Student: A leucine lies between two prolines on a helix of our target, an acetyltransferase from Pseudomonadota, and an 85-residue minibinder is modelled lying across it.

The target sequence: MRIRTATKSDVPLVAPLFNAYREFYGQNSDLDGARACINDNLRLERSTIFVCEEEGSVVGFTQLYPAFCSVEMKPFYVLYDLFVTRNHRTKGIGSALLNHAHAWAKSQGAFRVVLETAHTNTTAQSVYEGLGYELETEFRKYSFSTE

The starting binder: DDDDILRAILERVRGTSDFTVELLGEELVEFDDYDAYTQYVRVYDPDGDSTDYLITILIYRDDDGDTRYNYAAIDLDGDDALAAR

In silico complex, binder last:
């Protein structure tokens, strides 16, 4: 297996994985929208994407967005997307993508990587905790709709 | 041959050649200097069980001018266990 940074030429193969990731979260399939979103993210440098390749197949990806912690005066990254195809989930690809992203974030001067996962996604929680993620409990998260 | 590529991908994904394929739909995707296409397929075991796939194939020329392909294969009957937010 090989893990690498995605470029614009990877959009056709990342988009189906991103579309499947969105369907996992209850969205309808929208391959055209997925291609446009990934293309814009890479073209405008809104995110960084890592892909896992196995024998000419793109089998997983993760997507990180930059953020900045004002109190620490340091950058950090939000790991927003992680998806591995069903046939490859037992091969440690998810952990390999996470570890690659962690090393990359450190190389960029970030002091941490943060993520959120569903209360009910106990499989993902076990993976993150096994890698050393700690549950943050000091702050409540609020949102306001601007639609 | 596009049929030969799809067959080779499915044999790799499934670990066997003992199946039949039904094309449910396809989409040609033009992207910069690359040709990409997506095929929705139903694959039948000898027992009659089926699995649906979305397979995207990207065809390109390497530095030597040889035609190559990369692909992504999504099992449409499967769940994703490692999703972040």
């Amino acid at each position: 297996m090989r893990i690498r940074t995605a470029t614009k030429s990877d959009v056709p193969l990342v988009a189906p994985l991103f579309n499947a990731y969105r369907e996992f979260y209850g969205q309808n399939s929208d391959l055209d929208g997925a291609r446009a979103c990934i293309n814009d993210n890479l073209r405008l440098e809104r995110s960084t994407i890592f892909v896992c390749e196995e024998e000419g197949s793109v089998v997983g990806f993760t997507q990180l967005y930059p953020a900045f912690c004002s109190v620490e005066m340091k950058p950090f990254y939000v790991l927003y997307d992680l998806f591995v195809t069903r046939n490859h989930r037992t091969k440690g690809i998810g952990s390999a993508l996470l570890n690659h992203a962690h090393a990359w974030a450190k190389s960029q001067g970030a002091f941490r990587v943060v993520l959120e996962t569903a209360h009910t996604n106990t499989t993902a929680q076990s993976v993150y905790e096994g890698l050393g993620y700690e549950l943050e409990t000091e702050f409540r998260k609020y949102s306001f709709s601007t639609e | 041959d596009d049929d030969d590529i799809l067959r080779a991908i499915l044999e790799r994904v499934r670990g066997t050649s003992d199946f039949t394929v039904e094309l449910l739909g396809e989409e040609l995707v033009e992207f910069d200097d690359y040709d990409a296409y997506t095929q929705y397929v139903r694959v039948y075991d000898p027992d009659g069980d089926s699995t649906d796939y979305l397979i995207t194939i990207l065809i390109y020329r390497d530095d030597d001018g040889d035609t190559r392909y990369n692909y992504a294969a999504i099992d449409l009957d499967g769940d994703d266990a490692l999703a972040a937010r």

How do they meet?

Tutor: That leucine is the target's Leu13, covered by binder strand residues Thr56, Leu58 and Ala72. The binder's fourth strand pairs with the target's backbone, and its tail reaches the target's Tyr25 and Tyr80. No binder here has been made or tested; structures and binding effects alike are predicted.

Student: Round one makes Tyr34Phe, Asn70Arg and Leu82Asp in the binder. Loop residue Tyr34 rests on target Ser9, fourth-strand Asn70 grazes target Leu13 and Glu53, and tail residue Leu82 meets the target's own Leu82, Ala124 and Val127. Is the binder predicted to improve?

Tutor: It appears so, and this becomes the template, the design that further edits build on. Arg70 forms salt bridges with target Asp10 and Glu53 and leans on Leu13, despite the target's Arg4 nearby. Phe34 keeps its contact, and Asp82 turns to target Arg89. The salt bridges are a plausible cause, but the three edits share the credit.

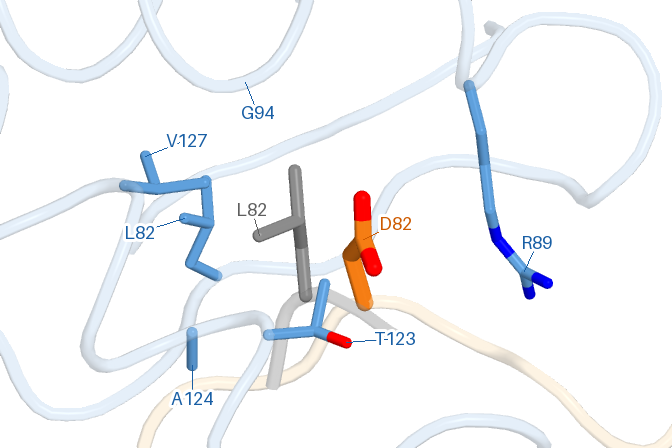
Leu82Asp, old side chain gray and new orange, with target residues including Leu82, Arg89 and Val127 in blue. Dashes in these pictures mark polar contacts in a single prediction; some don't hold up in repeat predictions, and the text doesn't count them.

Student: Binder Tyr71, on the fourth strand, makes backbone hydrogen bonds with target Gly56 and Val58 and lies against Gly56 and Ser57. Would Tyr71Gln tighten or loosen the predicted grip?

Tutor: Loosen it, so the template stands. Glutamine keeps the backbone pairing and adds a hydrogen bond to target Ser57, but loses the packing against Gly56. A flat ring probably covers that glycine better.

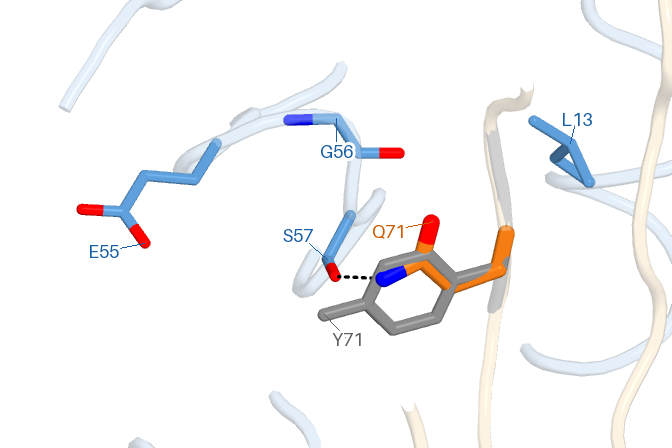
Tyr71Gln beside target Glu55, Gly56 and Ser57.

Student: Arg12, in the binder's first helix, has a salt bridge and a hydrogen bond to target Glu55. Is Arg12Lys expected to increase affinity?

Tutor: No; little change is expected, and arginine stays. Lysine hardly reaches Glu55, which suggests that this pairing contributes little.

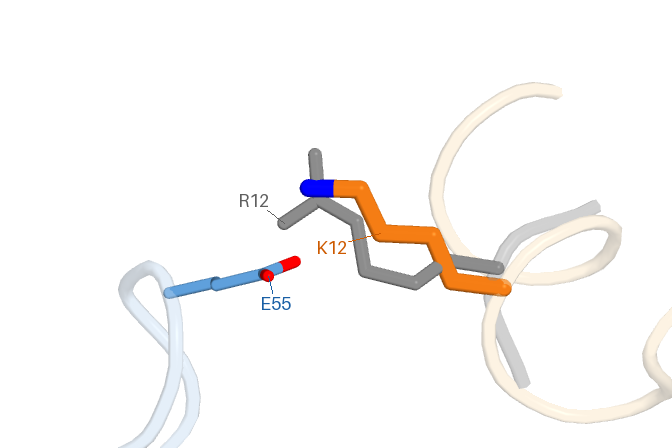
Arg12Lys near target Glu55.

Student: Besides that Arg12 contact, the binder's tail has Asp79 grazing target Arg86, and Ala84 bonding through its backbone to target Tyr21, Tyr25 and Leu82. Which direction does predicted binding move with Arg12Asp, Asp79Met and Ala84Asn?

Tutor: Sharply downward, so all are dropped. The binder shifts: Asp12 pairs with target Arg89, Met79 finds target Phe24 and Phe83, and Asn84 bonds to target Tyr80. Meanwhile binder Phe31 leaves target Lys8, Val11 and Asn39, a loss the new contacts may not repay.

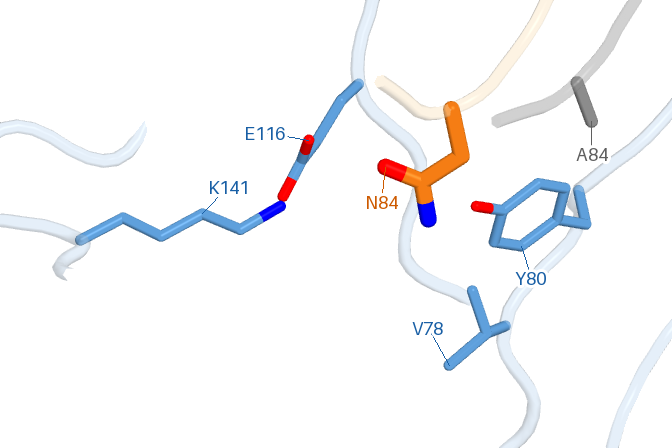
Ala84Asn near target Tyr80 and Glu116, with the old binder laid onto the new pose.

Student: Is the binder improved by Asp79Glu alone, given the aspartate's faint contact with target Arg86?

Tutor: It appears not; predicted binding is about level, and the template is unchanged. The longer acid still only skims target Arg86 and Arg89. Opposite charges nearby do not guarantee a salt bridge.

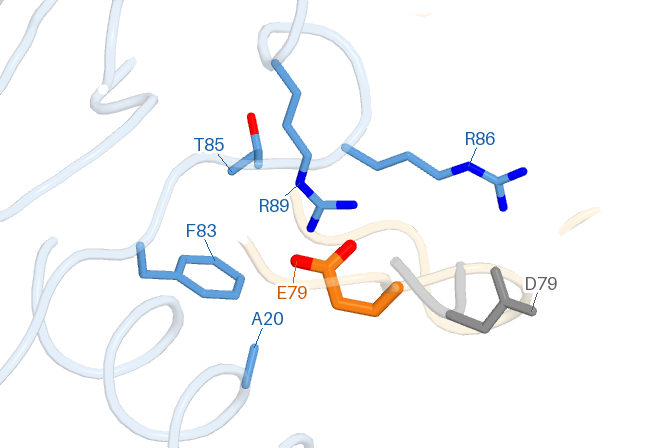
Asp79Glu near target Arg86 and Arg89.

Student: Binder Leu54, on the third strand, touches target Pro16. In the tail, Asp82 touches target Arg89, and Ala83 nestles among target Tyr21, Phe24 and Tyr25. Would Leu54Gln, Asp82Tyr and Ala83Ser tighten or loosen the modelled grip?

Tutor: Neither, likely, so none is kept. Tyr82 reaches target Leu82, Val84 and Val127, and Ser83 hydrogen-bonds to target Tyr25. But Ser83 covers fewer rings and Gln54 withdraws from the proline, so gains and losses may cancel.

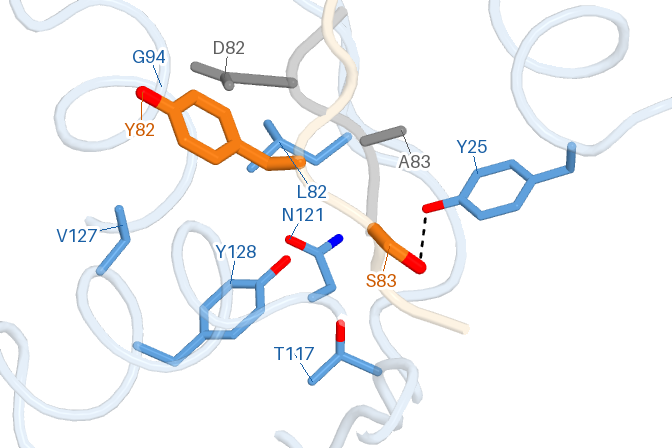
Ala83Ser and Asp82Tyr among target Tyr25, Leu82, Val127 and Tyr128.

Student: Glu27, on the binder's first strand, pairs with target Arg35, fourth-strand Ala73 brushes target Thr85, and Asp82 meets target Arg89. Are Glu27Asp, Ala73Pro and Asp82Ala expected to increase affinity?

Tutor: No; a large decrease is expected, and they are discarded. Asp27 has no steady partner, Pro73 and Ala82 make only glancing contacts, and binder Phe31 again loses its seat. Proline lacks a backbone NH and could distort the strand, though its effect is not isolated.

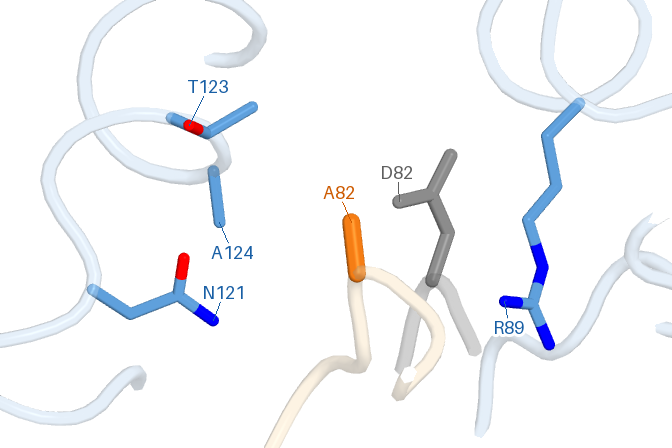
Asp82Ala near target Arg89 and Asn121.

Student: Which direction does computed binding move with Leu54Ala, which trims the side chain lying on target Pro16?

Tutor: Nowhere; it stays about flat, and leucine remains. Ala54 has no steady target contact, so the leucine's contact looks dispensable. Binder Glu27 also loses its salt bridge to target Arg35 without evident cost.

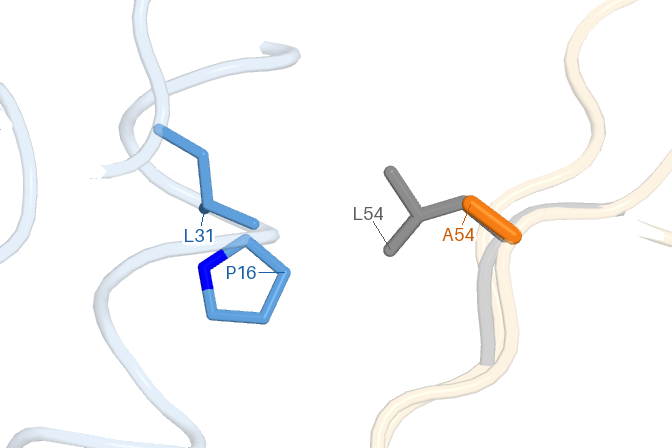
Leu54Ala beside target Pro16 and Leu31.

Student: Binder Phe34 rests on target Ser9. Is the design predicted to improve with Phe34Val?

Tutor: It appears so, and Val34 joins Arg70 and Asp82 in the template. Valine sits against target Pro12 instead. A compact, nonpolar side chain on the proline ring may be a better match than a bulky aromatic against serine.

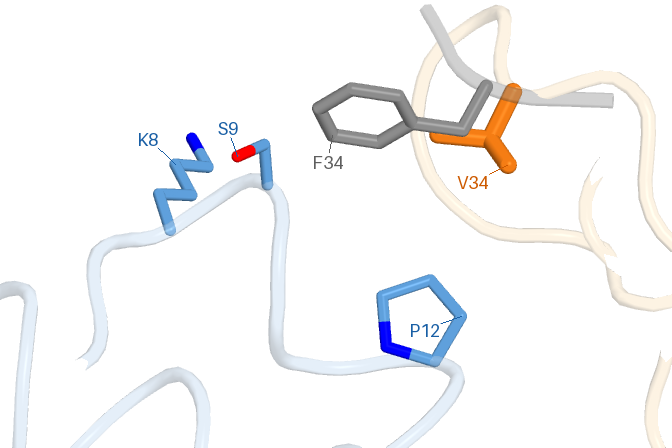
Phe34Val beside target Lys8, Ser9 and Pro12.

Student: In this template, Ala84 shares a backbone hydrogen bond with target Leu82. Would Ala84Pro tighten or loosen the predicted grip?

Tutor: Neither, likely, so alanine stays. Proline contacts target Tyr80, Asp81 and Leu82, and its backbone bonds to Thr117. The tail may have several arrangements of similar worth.

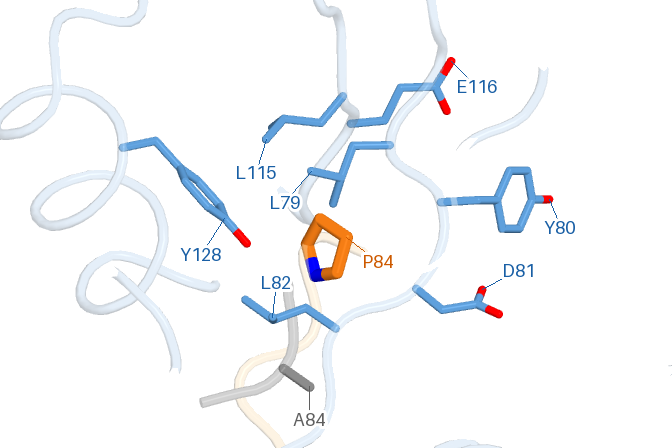
Ala84Pro near target Tyr80, Asp81 and Leu82, with the old binder laid onto the new pose.

Student: The next round combines Ala72Arg, Ala84Arg and Arg85Trp. Ala72 sits on target Leu13, Ala84 has that backbone bond, and Arg85 touches target Tyr25 and Tyr80. Is affinity expected to increase?

Tutor: No; a steep fall is expected, and the template stands. The binder cannot be placed reliably, so there are no new contacts to interpret. Crowding a long, charged arginine against target Leu13 is one possible cause.

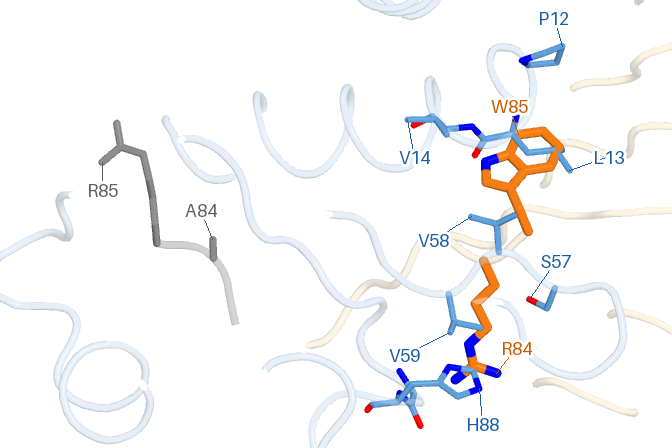
Arg85Trp and Ala84Arg, with the variant laid onto the earlier pose, near target Leu13, Val58 and Asn87.

Student: Binder Asp75, on the fourth strand, forms a salt bridge with target Arg86, which Asp79 only brushes. Arg85 still meets the two tyrosines. Which direction does predicted binding move with Asp75Leu, Asp79Lys and Arg85Gln?

Tutor: Nowhere much, and none carries forward. Leu75 and Lys79 both lie against target Arg86, while Gln85 contacts target Tyr21, Tyr25 and the backbone of Tyr80. Packing may make up for the salt bridge.

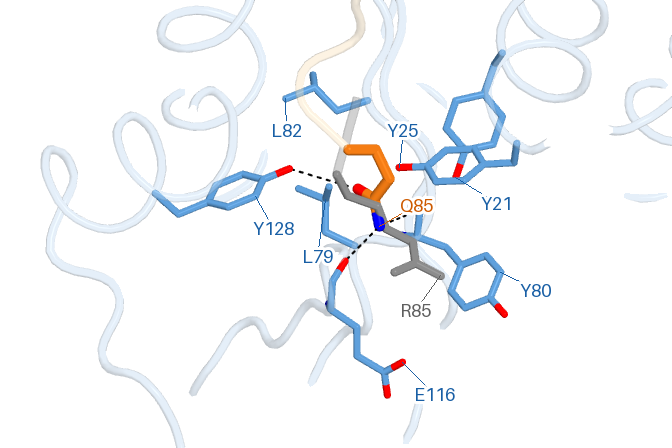
Arg85Gln among target Tyr21, Tyr25 and Tyr80.

Student: Is the binder improved by Asp82Lys, which reverses the charge resting against target Arg89?

Tutor: It appears not; predicted binding hardly changes, and aspartate stays. Lysine just skirts target Val84 and Arg89, so a negative charge here seems unnecessary.

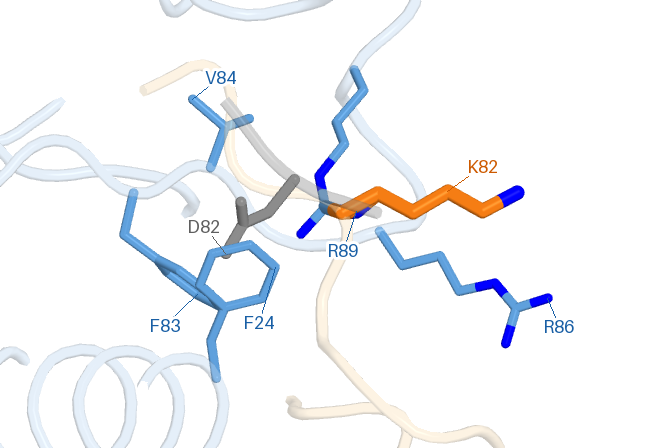
Asp82Lys near target Val84 and Arg89.

Student: Binder Arg70 bridges target Asp10 and Glu53, Ala72 touches target Leu13, and Asp82 touches target Arg89. Would Arg70Asn, Ala72Val and Asp82Leu tighten or loosen the modelled grip?

Tutor: Loosen it, so the template holds. Val72 spreads onto target Pro16 and Leu17, and the binder's Leu82 regains its nonpolar patch, but Asn70 makes neither salt bridge. Since position 82 seems tolerant, the lost arginine or the bulkier valine is the likelier cause.

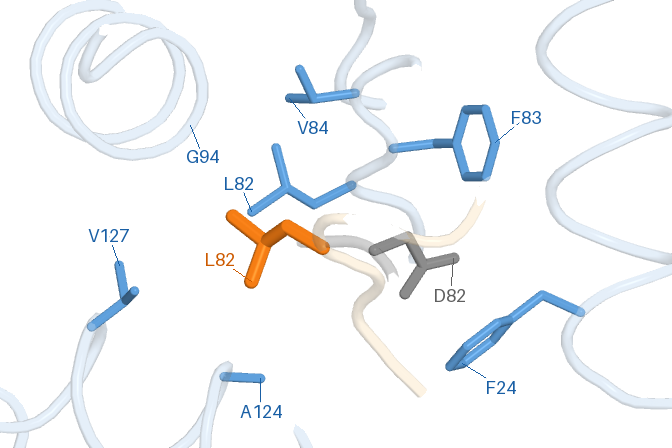
Asp82Leu among target Leu82, Gly94, Ala124 and Val127.

Student: Is Ala72Ile alone, enlarging the side chain on target Leu13, expected to increase affinity?

Tutor: No; a large decrease is expected, so alanine stays. Isoleucine touches target Leu13, Pro16, Leu17 and Val58, yet binder Arg70 loses its bridge to target Asp10. The extra bulk probably wedges a close fit out of position. More contacts need not mean a better interface.

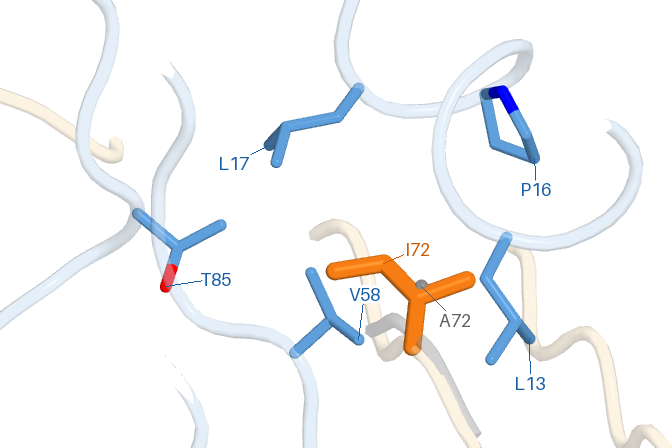
Ala72Ile among target Leu13, Pro16, Leu17 and Val58.

Student: On the binder's strands, Leu58 covers target Pro12 and Leu13, Tyr71 lies along target Gly56 and Ser57, and Ile74 covers target Pro16, Leu17 and Ala20. Which direction does computed binding move with Leu58Ile, Tyr71Arg and Ile74Ser?

Tutor: Far downward, and all are dropped. No dependable arrangement of the complex emerges. Removing both a ring and a nonpolar side chain from the fourth strand could explain it, but the edits cannot be separated.

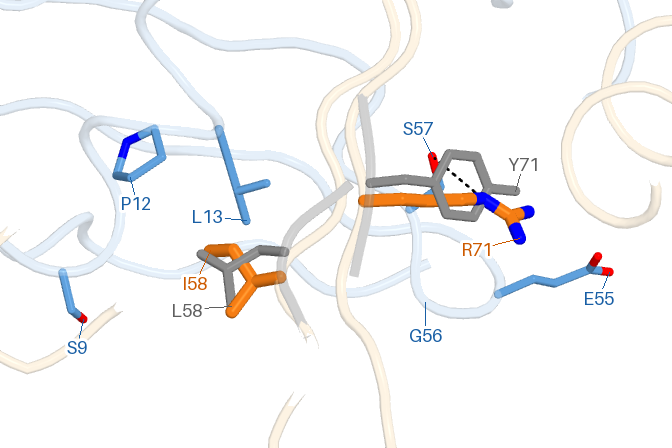
Tyr71Arg and Leu58Ile with target Pro12, Leu13, Gly56 and Ser57.

Student: In the binder's loop, Phe31 contacts target Lys8, Val11, Pro12 and Asn39, and its neighbor Asp32 pairs with that lysine. Tyr71 sits as before. Is the binder improved by Phe31Tyr, Asp32Arg and Tyr71Gln?

Tutor: It appears not; predicted binding worsens greatly, and the template stays. Tyr31 adds hydrogen bonds to target Lys8 and Asn39, but Arg32 gives up the salt bridge and Gln71 again uncovers target Gly56. The glutamine alone is less harmful, so the loop edits probably add to the damage, perhaps by placing a positive charge near the lysine.

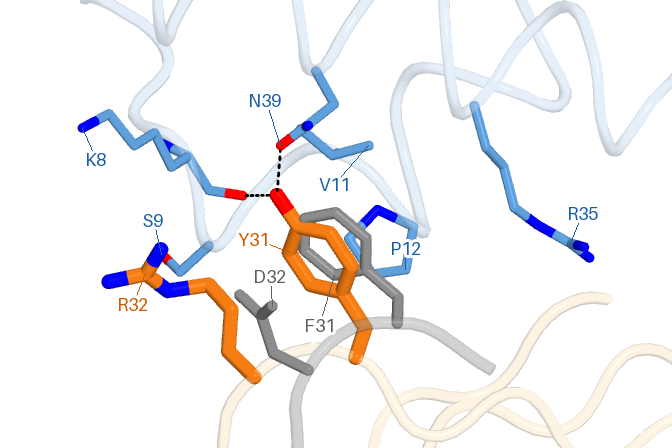
Phe31Tyr and Asp32Arg near target Lys8, Val11, Pro12 and Asn39.

Student: Binder Arg12 pairs with target Glu55, Thr56 touches target Leu13 and Pro16, and Ile74 covers target Pro16, Leu17 and Ala20. Are Arg12Asn, Thr56Met and Ile74Gln expected to increase affinity?

Tutor: No; a large drop is expected, and none is kept. Asn12 loses contact, Met56 keeps the same partners, and Gln74 trades target Pro16 and Leu17 for Phe83. A polar amide probably suits that nonpolar patch poorly, though methionine's bulk may also matter.

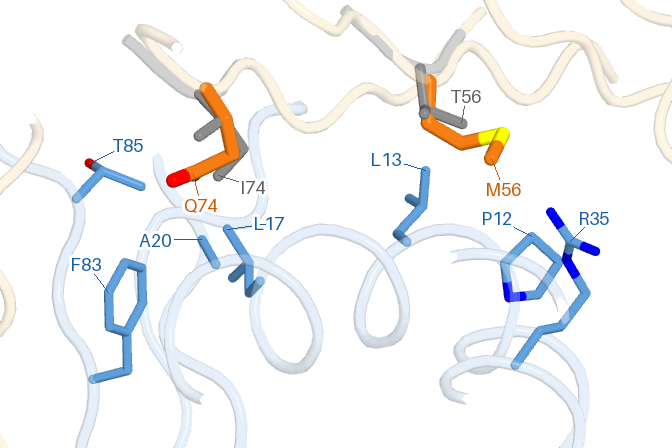
Ile74Gln and Thr56Met near target Leu13, Leu17, Ala20 and Phe83.

Student: Binder Leu54 now only grazes target Pro16 and Leu31, Tyr71 covers target Gly56 and Ser57, and Ala84 bonds to target Leu82. Would Leu54Ile, Tyr71Phe and Ala84Glu tighten or loosen the predicted grip?

Tutor: Neither, likely, so the template remains. Ile54 and Glu84 make scant contact, while Phe71 preserves the tyrosine's packing and backbone bonds. That suggests the ring matters more than its hydroxyl.

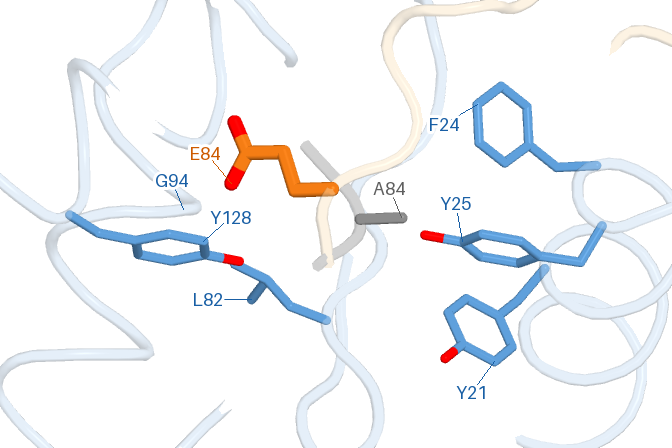
Ala84Glu near target Tyr21, Tyr25 and Tyr128.

Student: Which design comes out best overall?

Tutor: The template from round nine, carrying Tyr34Val, Asn70Arg and Leu82Asp. It is predicted to bind far better than the start, with a confidently modelled interface.

Its sequence: DDDDILRAILERVRGTSDFTVELLGEELVEFDDVDAYTQYVRVYDPDGDSTDYLITILIYRDDDGDTRYRYAAIDLDGDDADAAR

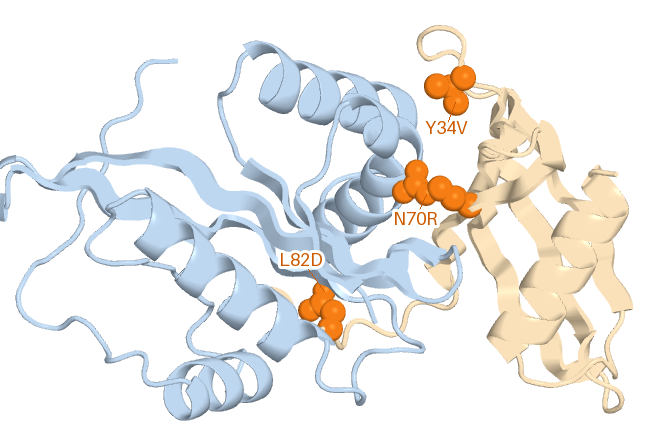
The final complex, target pale blue and binder pale orange, with side chains that differ from the start as orange spheres.

Student: So what does this target want from a binder?

Tutor: The predictions favor a close fit over the target helix bearing Pro12, Leu13 and Pro16. On the binder, that means a small alanine at 72, a compact valine at 34 and an aromatic ring at 71, where the backbone pairs with target Gly56 and Val58. Single edits support each of these.

Combined edits suggest, less firmly, keeping Arg70 between target Asp10 and Glu53, a nonpolar Ile74, and Phe31 and Asp32 beside target Lys8. Binder Thr56 and Leu58 complete the cover over the helix, though neither is varied alone. Binder positions 12 and 54 and much of the tail look more forgiving.

The predictions argue against bulk at 72 or losing the ring at 71, and more tentatively against a polar residue at 74, proline at 73 or a positive charge at 32.